Sequence changes in a minibinder against a cupin type-2 domain protein

The target, a cupin type-2 domain-containing protein from Pseudomonadota: MALKVHNLLDSINVTPGSVPKINLLMTDDLASDVYYFEANSVLDWHRHPNGDQVFYFMQGEGTFYLQEEGGAEESVAVKAGSVVLAPKGTWHKVVAGNATMVAAQATKAGAGMEQRG

The starting binder, a helical protein of 75 residues: SKAEREARLEELKEELMARFEELVEAADDLDEDELIEIMNEQIHALPPEDRALIEADGDFERKALKRMKEVNAQK

Co-folded model of the target and the binder:
Amino acid sequence: MALKVHNLLDSINVTPGSVPKINLLMTDDLASDVYYFEANSVLDWHRHPNGDQVFYFMQGEGTFYLQEEGGAEESVAVKAGSVVLAPKGTWHKVVAGNATMVAAQATKAGAGMEQRG
Amino acid sequence: SKAEREARLEELKEELMARFEELVEAADDLDEDELIEIMNEQIHALPPEDRALIEADGDFERKALKRMKEVNAQK
Repeated sequence: MALKVHNLLDSINVTPGSVPKINLLMTDDLASDVYYFEANSVLDWHRHPNGDQVFYFMQGEGTFYLQEEGGAEESVAVKAGSVVLAPKGTWHKVVAGNATMVAAQATKAGAGMEQRG
Repeated sequence: SKAEREARLEELKEELMARFEELVEAADDLDEDELIEIMNEQIHALPPEDRALIEADGDFERKALKRMKEVNAQK
């Protein structure tokens, strides 16, 4: 595999009305993706049953929500430089503030995904 | 139902894999970023319900990329 670099801030690509996952790379061990959020957009409640996921917030501001199965909902404000873990099996939701937000993620390979409801 | 979702998922995997192979066969040499871009574009064009099924599988994207690399190398 050749040495490669991705710069997520050079060409921010917001899709009106949705927050599609843009996969950047995959190996047998992990995948890394970027989300470009338009203002006030939502990456709705979901979880990864078989692996941890970490978010790195690169630009903008928003709120990260987490809920353990059977537990109370928690939330934190996020901004450029924030790093948040979505542990295996826990529900999470991400909401952009009043401007474009860029979030990257790294996820264990084979973690899967389940949307809530 | 679970059985209906599983049947739909298998149908989607077959359709997408055939499409990926077709696109890779038709192109000049592709690098890995171009293969991933093809995969992203095809998955993102799916109706949201179908996209959620593919993403929930956990392994499809990784296995698809491996197969696309094999096809690319053999043409």

The site centres on the target's strand from I22 to M26, flanked by loop residues P20 and K21 on one side and T27 and D28 on the other. From the binder's second helix, D33 pairs with target K4, I36 and N40 rest on N23, M39 touches M26, and H44 lies against P20 and I22. From the fourth helix, E61 and L65 meet M26, while E61 and K66 form salt bridges with K21 and D28 respectively.

All structures here are computed, and the effect of each swap is inferred from those predictions without any measurement. Each variant is built on the best design so far, called the template, and compared with it.

Variant 1. For N72Q, the predicted outcome is a gain of affinity. Position 72 lies in the fourth helix, and neither amide keeps a steady contact with the target. The differences appear elsewhere: binder R51 settles against P20, E55 hydrogen-bonds to the backbone of K21, and E61 reaches N23. Glutamine generally suits a helix better than asparagine, so the effect may be indirect, but no local contact explains it. N72Q enters the template.

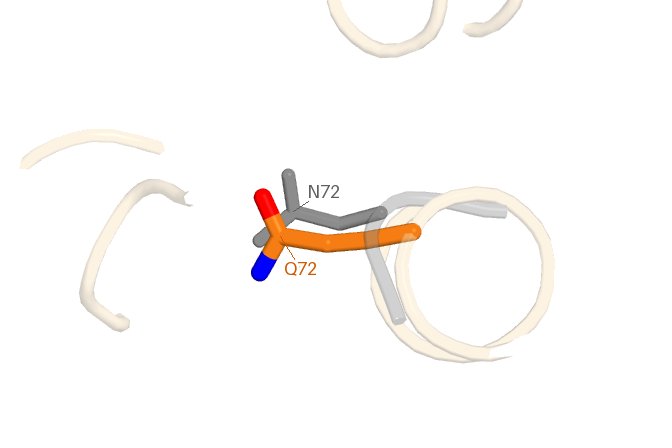
The N72Q swap, with the old side chain in gray and the new one in orange; target residues, blue in these close-ups, are too distant to appear here. Only one of the repeated predictions is pictured each time, with dashes for its possible hydrogen bonds; the text goes by what most predictions agree on, which may be fewer bonds.

Variant 2. With H44N, modelled binding comes out much stronger than for the template. The histidine, in the second helix, touches target P20 and I22 and hydrogen-bonds to the backbone of K21. Asparagine keeps that bond and the P20 contact but lets go of I22. Binder E55 now lies against M113, while I36 leaves M26, R51 leaves P20, and N40 loses one hydrogen bond to N23. Since more contacts go than come, the likely advantage is fit: a compact amide may satisfy the target backbone more comfortably than a ring. H44N is carried forward.

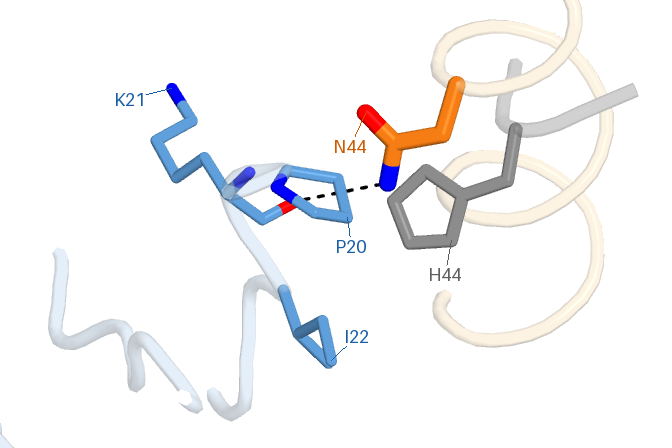
H44N beside target P20, K21 and I22.

Variant 3. Introduced together, D33N, I36L, E55V and D59N give a predicted affinity that is severely compromised. In the template, D33 forms a salt bridge with target K4 and a hydrogen bond with H6; the neutral asparagine only grazes them. Leucine at 36 loses isoleucine's steady seat on N23. Valine at 55 still rests on M113, and position 59 remains marginal to G110. The loosening of the second helix at 33 and 36 is a plausible cause, though no swap is isolated. The template stands.

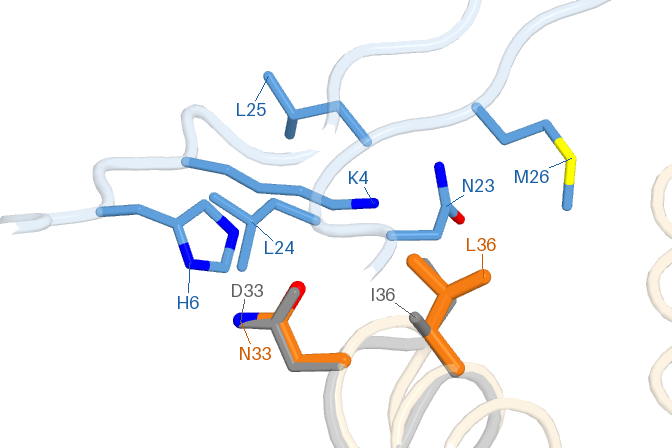
D33N and I36L with target K4, H6 and N23 to M26.

Variant 4. Carrying N44Q, the binder is predicted to be far weaker than the template. The model no longer places it on the target with confidence, so nothing reliable replaces asparagine's contact with P20 and its bond to the K21 backbone. Glutamine offers the same amide, one methylene farther out. Taken with the histidine result, this suggests that the position selects for a short reach as well as for hydrogen bonding. N44 stays.

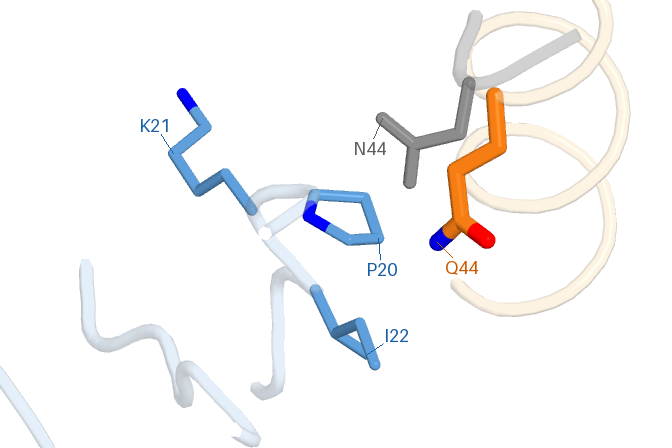
N44Q near target P20, K21 and I22.

Variant 5. If the binder is given D31E, D33Y, D59M and E61F, it is expected to bind the target much worse. No dependable binding mode emerges. In the template, D31 and D33 both pair with target K4, E61 pairs with K21 while leaning on M26, and D59 skirts G110. The variant lengthens one acid and replaces three others with bulky neutral groups, which cannot form ion pairs with those lysines. The blame cannot be divided among the four, and none is kept.

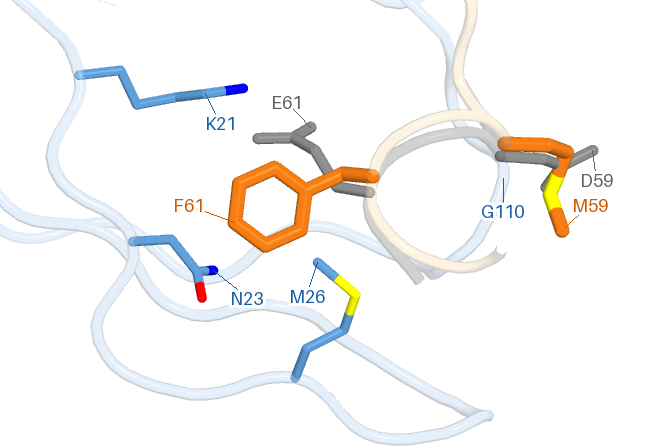
E61F and D59M with target K21, N23, M26 and G110.

Variant 6. Were the binder to take on E61A, the predicted result would be a large loss of binding. The complex again lacks a reliable arrangement. Glutamate does two jobs from the fourth helix: its carboxylate pairs with target K21, and its side chain lies against M26. Alanine has neither the charge nor the reach. This single swap shows that the position matters, without revealing which job matters more. E61 remains in the template.

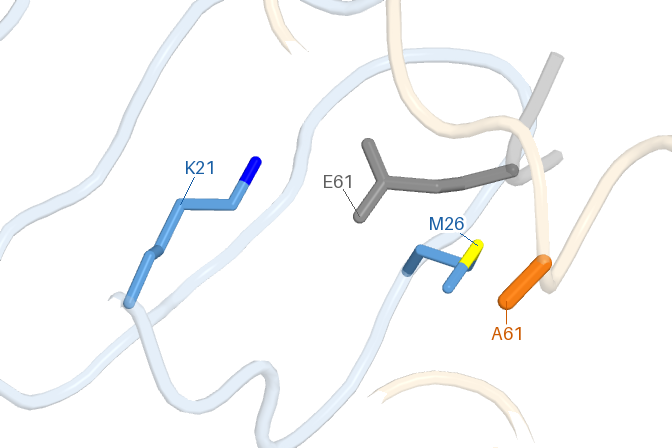
E61A, laid onto the earlier design's pose, with target K21 and M26.

Variant 7. For E32W, the prediction is a steep loss of affinity. The glutamate, early in the second helix, only brushes target K4 and M26, yet with tryptophan the model finds no convincing way to dock the binder. Such slight contacts do not explain the size of the effect. The large ring may crowd the rim of the interface, or the lost charge may matter near K4. The swap is dropped.

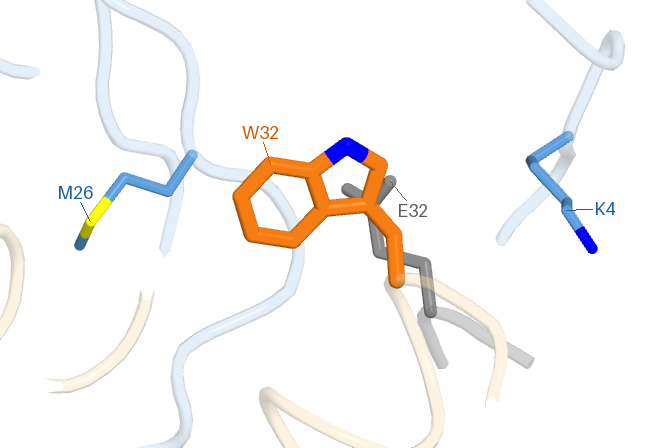
E32W with target K4 and M26.

Variant 8. With A52S, computed binding comes out about equal to that of the template. Alanine in the third helix rests against target Q115, and serine turns this contact into a hydrogen bond. Elsewhere, binder D31 loses its salt bridge with K4. A new hydrogen bond often brings little net benefit when both partners could bond to water instead, which may be the case here. The template keeps A52.

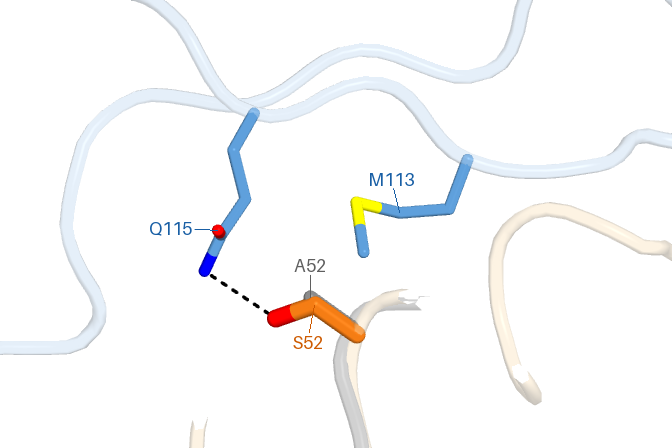
A52S beside target M113 and Q115.

Variant 9. Introduced as a set, A56Y, D59E, E61P and L65H give a modelled affinity that is reduced. Tyrosine at 56, like alanine, only skims the target loop around G112 and M113. The longer acid at 59 gains a hydrogen bond to the G110 backbone, and histidine at 65 keeps leucine's contact with M26. Proline at 61, however, gives up the K21 salt bridge and most of the M26 contact, and may disturb its helix. Binder R62 picks up M26, A109 and the T27 backbone, but both it and K66 lose their salt bridges with D28. The new contacts apparently fail to repay these losses, and the set is discarded.

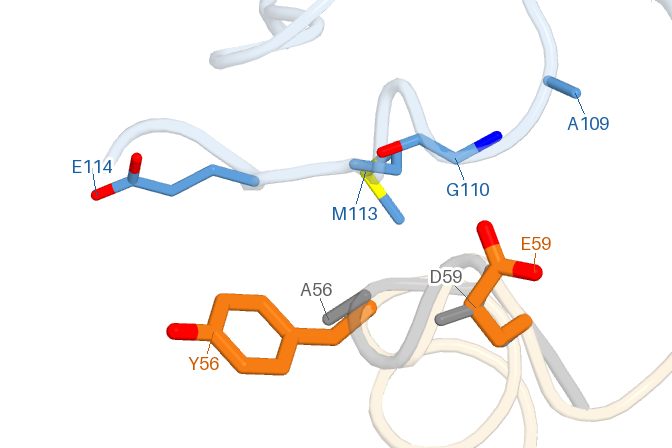
A56Y and D59E with target A109, G110, M113 and E114.

Variant 10. Carrying D33S, M39I, E55N and A56L, the binder is expected to be much weaker than the template. Serine at 33 holds target K4 by a hydrogen bond in place of a salt bridge, and isoleucine at 39 loses methionine's firm contact with M26. The binder also shifts on the target. N55 trades M113 for contacts with V19, K21 and Y35; L56 meets L43, H46, M113 and Q115; and the binder's K2 and R5 reach the target's C-terminal end. Meanwhile, binder D31 parts from K4, N44 slips off P20, and R62 loses its salt bridge with D28. A broad new footprint seems a poor exchange for the original anchors, and the template is unchanged.

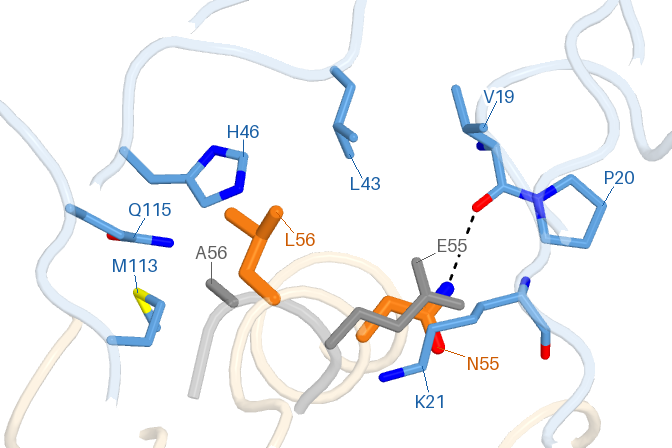
E55N and A56L, with the old binder laid onto the new pose, among target V19, P20, K21, L43, H46, M113 and Q115.

Variant 11. If the binder is given E32R, I36K, A52S and K66F, it is predicted to bind far worse. Its placement becomes uncertain. The first two swaps bring positive charge to the helix that faces target K4, with lysine displacing the isoleucine that rests on N23. Phenylalanine at 66 cannot keep the salt bridge with D28. Since A52S alone makes little difference, suspicion falls on the other three. None is adopted.

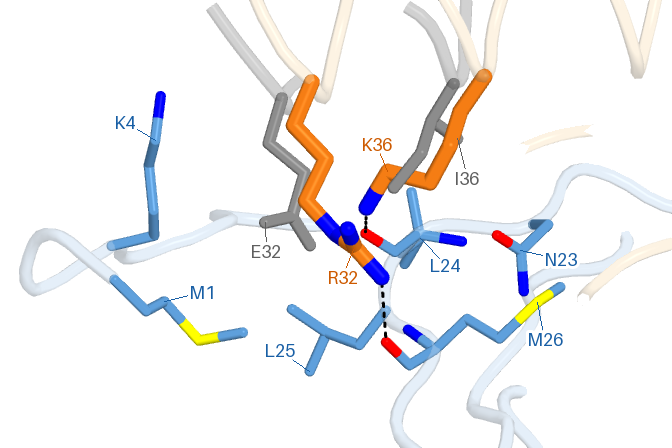
I36K and E32R with target M1, K4 and N23 to M26.

Variant 12. Were the binder to take on P47S, D59N, E61R and K66R, the modelled result would be an improvement in binding. Loop position 47 stays clear of the target, and N59 is as peripheral to G110 as the aspartate is. Arginine at 66 preserves the salt bridge with D28. Arginine at 61 keeps the M26 contact but puts a positive charge close to K21, which now pairs with binder E55 instead. I36 regains M26, and D31 releases K4.

An acid at 61 is therefore dispensable in this setting. Glutamate and arginine share a long stem that reaches M26, which alanine and proline lack, and E55 may offset the repulsion from K21. No single swap can take the credit, and all four enter the template.

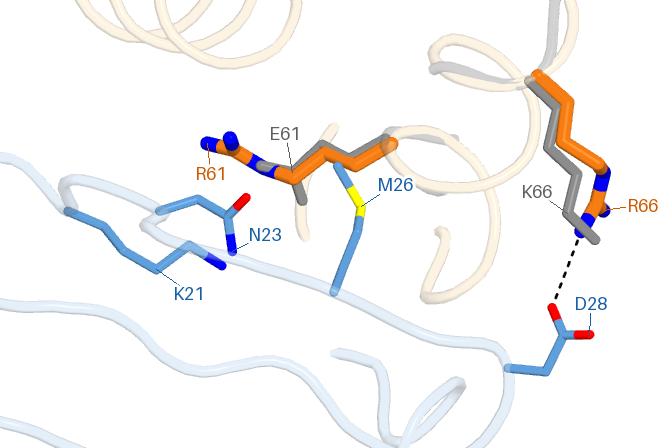
E61R and K66R with target K21, N23, M26 and D28.

Variant 13. For R62F, the computed outcome is a large loss of affinity. The arginine, in the fourth helix, lies against target M26 and D28 and forms a salt bridge with the latter. Phenylalanine covers both and adds T27, but offers the carboxylate no partner. Binder R66 also loses its bridge to D28, I36 leaves M26, and a backbone hydrogen bond between E55 and M113 disappears. Charge pairing at D28 appears to be worth more than added nonpolar cover. R62 is retained.

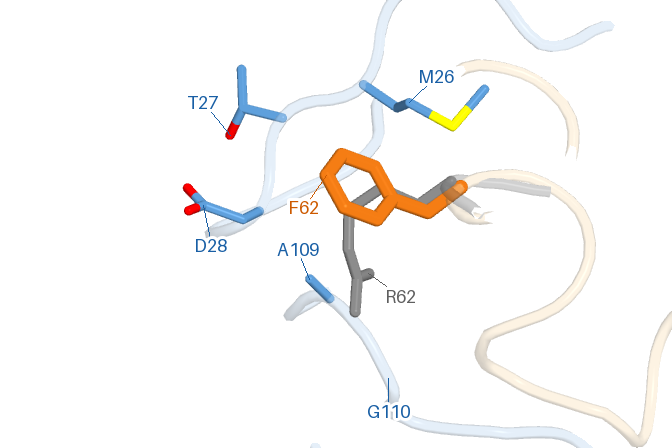
R62F with target M26, T27, D28, A109 and G110.

Variant 14. With Q42E, predicted binding comes out roughly level with the template. Although position 42 belongs to the second helix, neither the amide nor the acid engages the target steadily, so the added charge presumably has little to act on. Q42 stays.

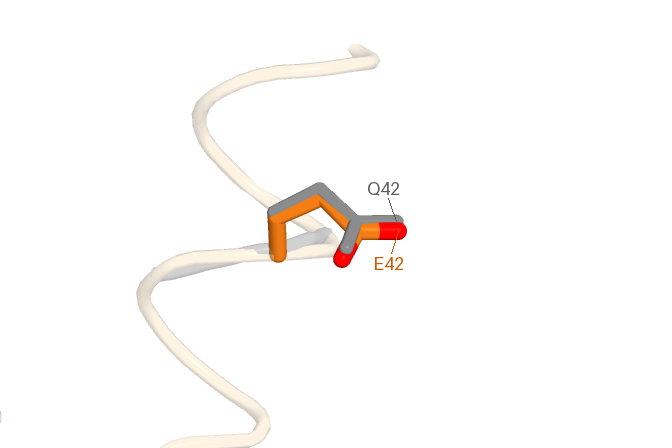
Q42E, with no target residue near enough to be drawn.

Variant 15. Introduced into the binder, I54V gives an expected affinity that is essentially conserved. Neither residue at this third-helix position has a lasting target contact, and the loss of one carbon seems to be absorbed within the binder. The template keeps I54.

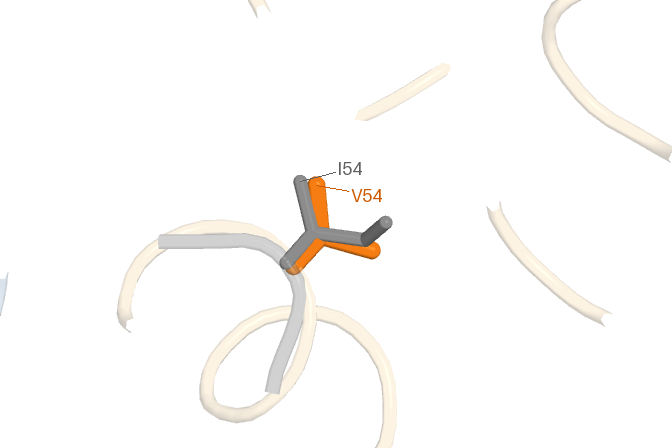
I54V, with no target residue within drawing range.

Variant 16. Carrying E14R, the binder is predicted to be little different from the template. The swap reverses a charge in the first helix, where neither side chain holds on to the target. Charge seems to count mainly where it meets a partner. E14 is left in place.

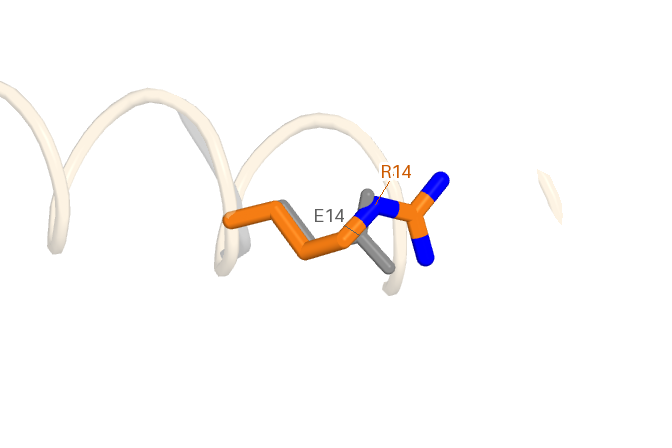
E14R, too far from the target for any of its residues to be shown.

Variant 17. If the binder is given N40L, A56L, G58Y and N59L, it is expected to bind the target far worse. No trustworthy complex results. N40 lies against target I22 and N23 and hydrogen-bonds to the N23 backbone, a bond that leucine's side chain cannot make. The other swaps add bulk where the template only grazes G110, G112 and M113, and G58Y removes a flexible loop glycine. Lost bonding, crowding or a strained loop could each contribute. The set is rejected.

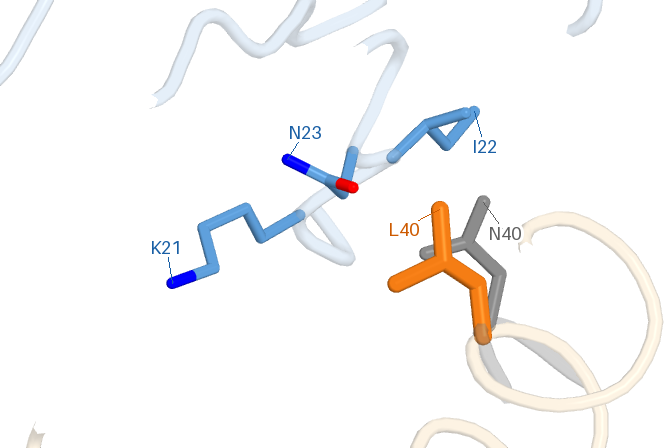
N40L, laid onto the earlier design's pose, with target K21, I22 and N23.

The best design overall is variant 12, which differs from the start by H44N, P47S, D59N, E61R, K66R and N72Q. Its interface is modelled with confidence, and it is predicted to bind much better than the starting design.

Its sequence: SKAEREARLEELKEELMARFEELVEAADDLDEDELIEIMNEQINALSPEDRALIEADGNFRRKALRRMKEVQAQK

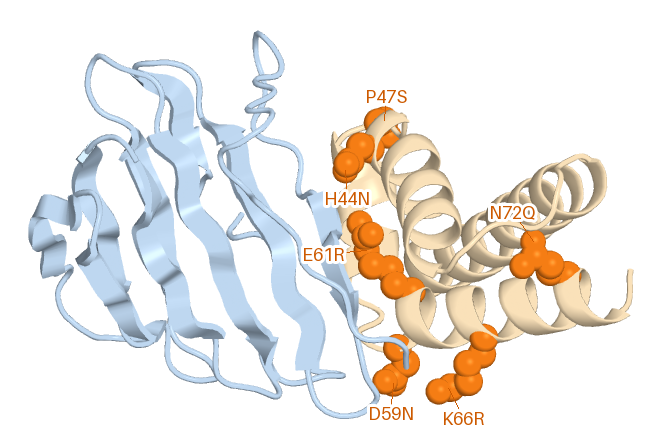
The whole final complex, with the target in pale blue, the binder in pale orange, and side chains that differ from the start as orange spheres.

Against this target, the predictions favor short amides that hydrogen-bond to the backbone around K21 to N23. Asparagine at binder position 44 is the clearest case, preferred to both histidine and glutamine; N40 plays a similar part, though it is never changed alone. They also favor cover for target M26, supplied by I36, L65 and the long stems of the residues at 61 and 62. Around this centre, the favored charges complement the target's: D33 for K4, E55 for K21, and R62 with a basic residue at 66 for D28.

The predictions disfavor cutting position 61 back to alanine, replacing R62 with an aromatic ring, and placing tryptophan at 32. Combinations that remove the acid at 33 or add bulk at 56 also fare poorly, though those swaps are not isolated. The changes tried at 14, 42, 52 and 54 make little predicted difference, while glutamine at 72 is favored despite having no steady contact with the target.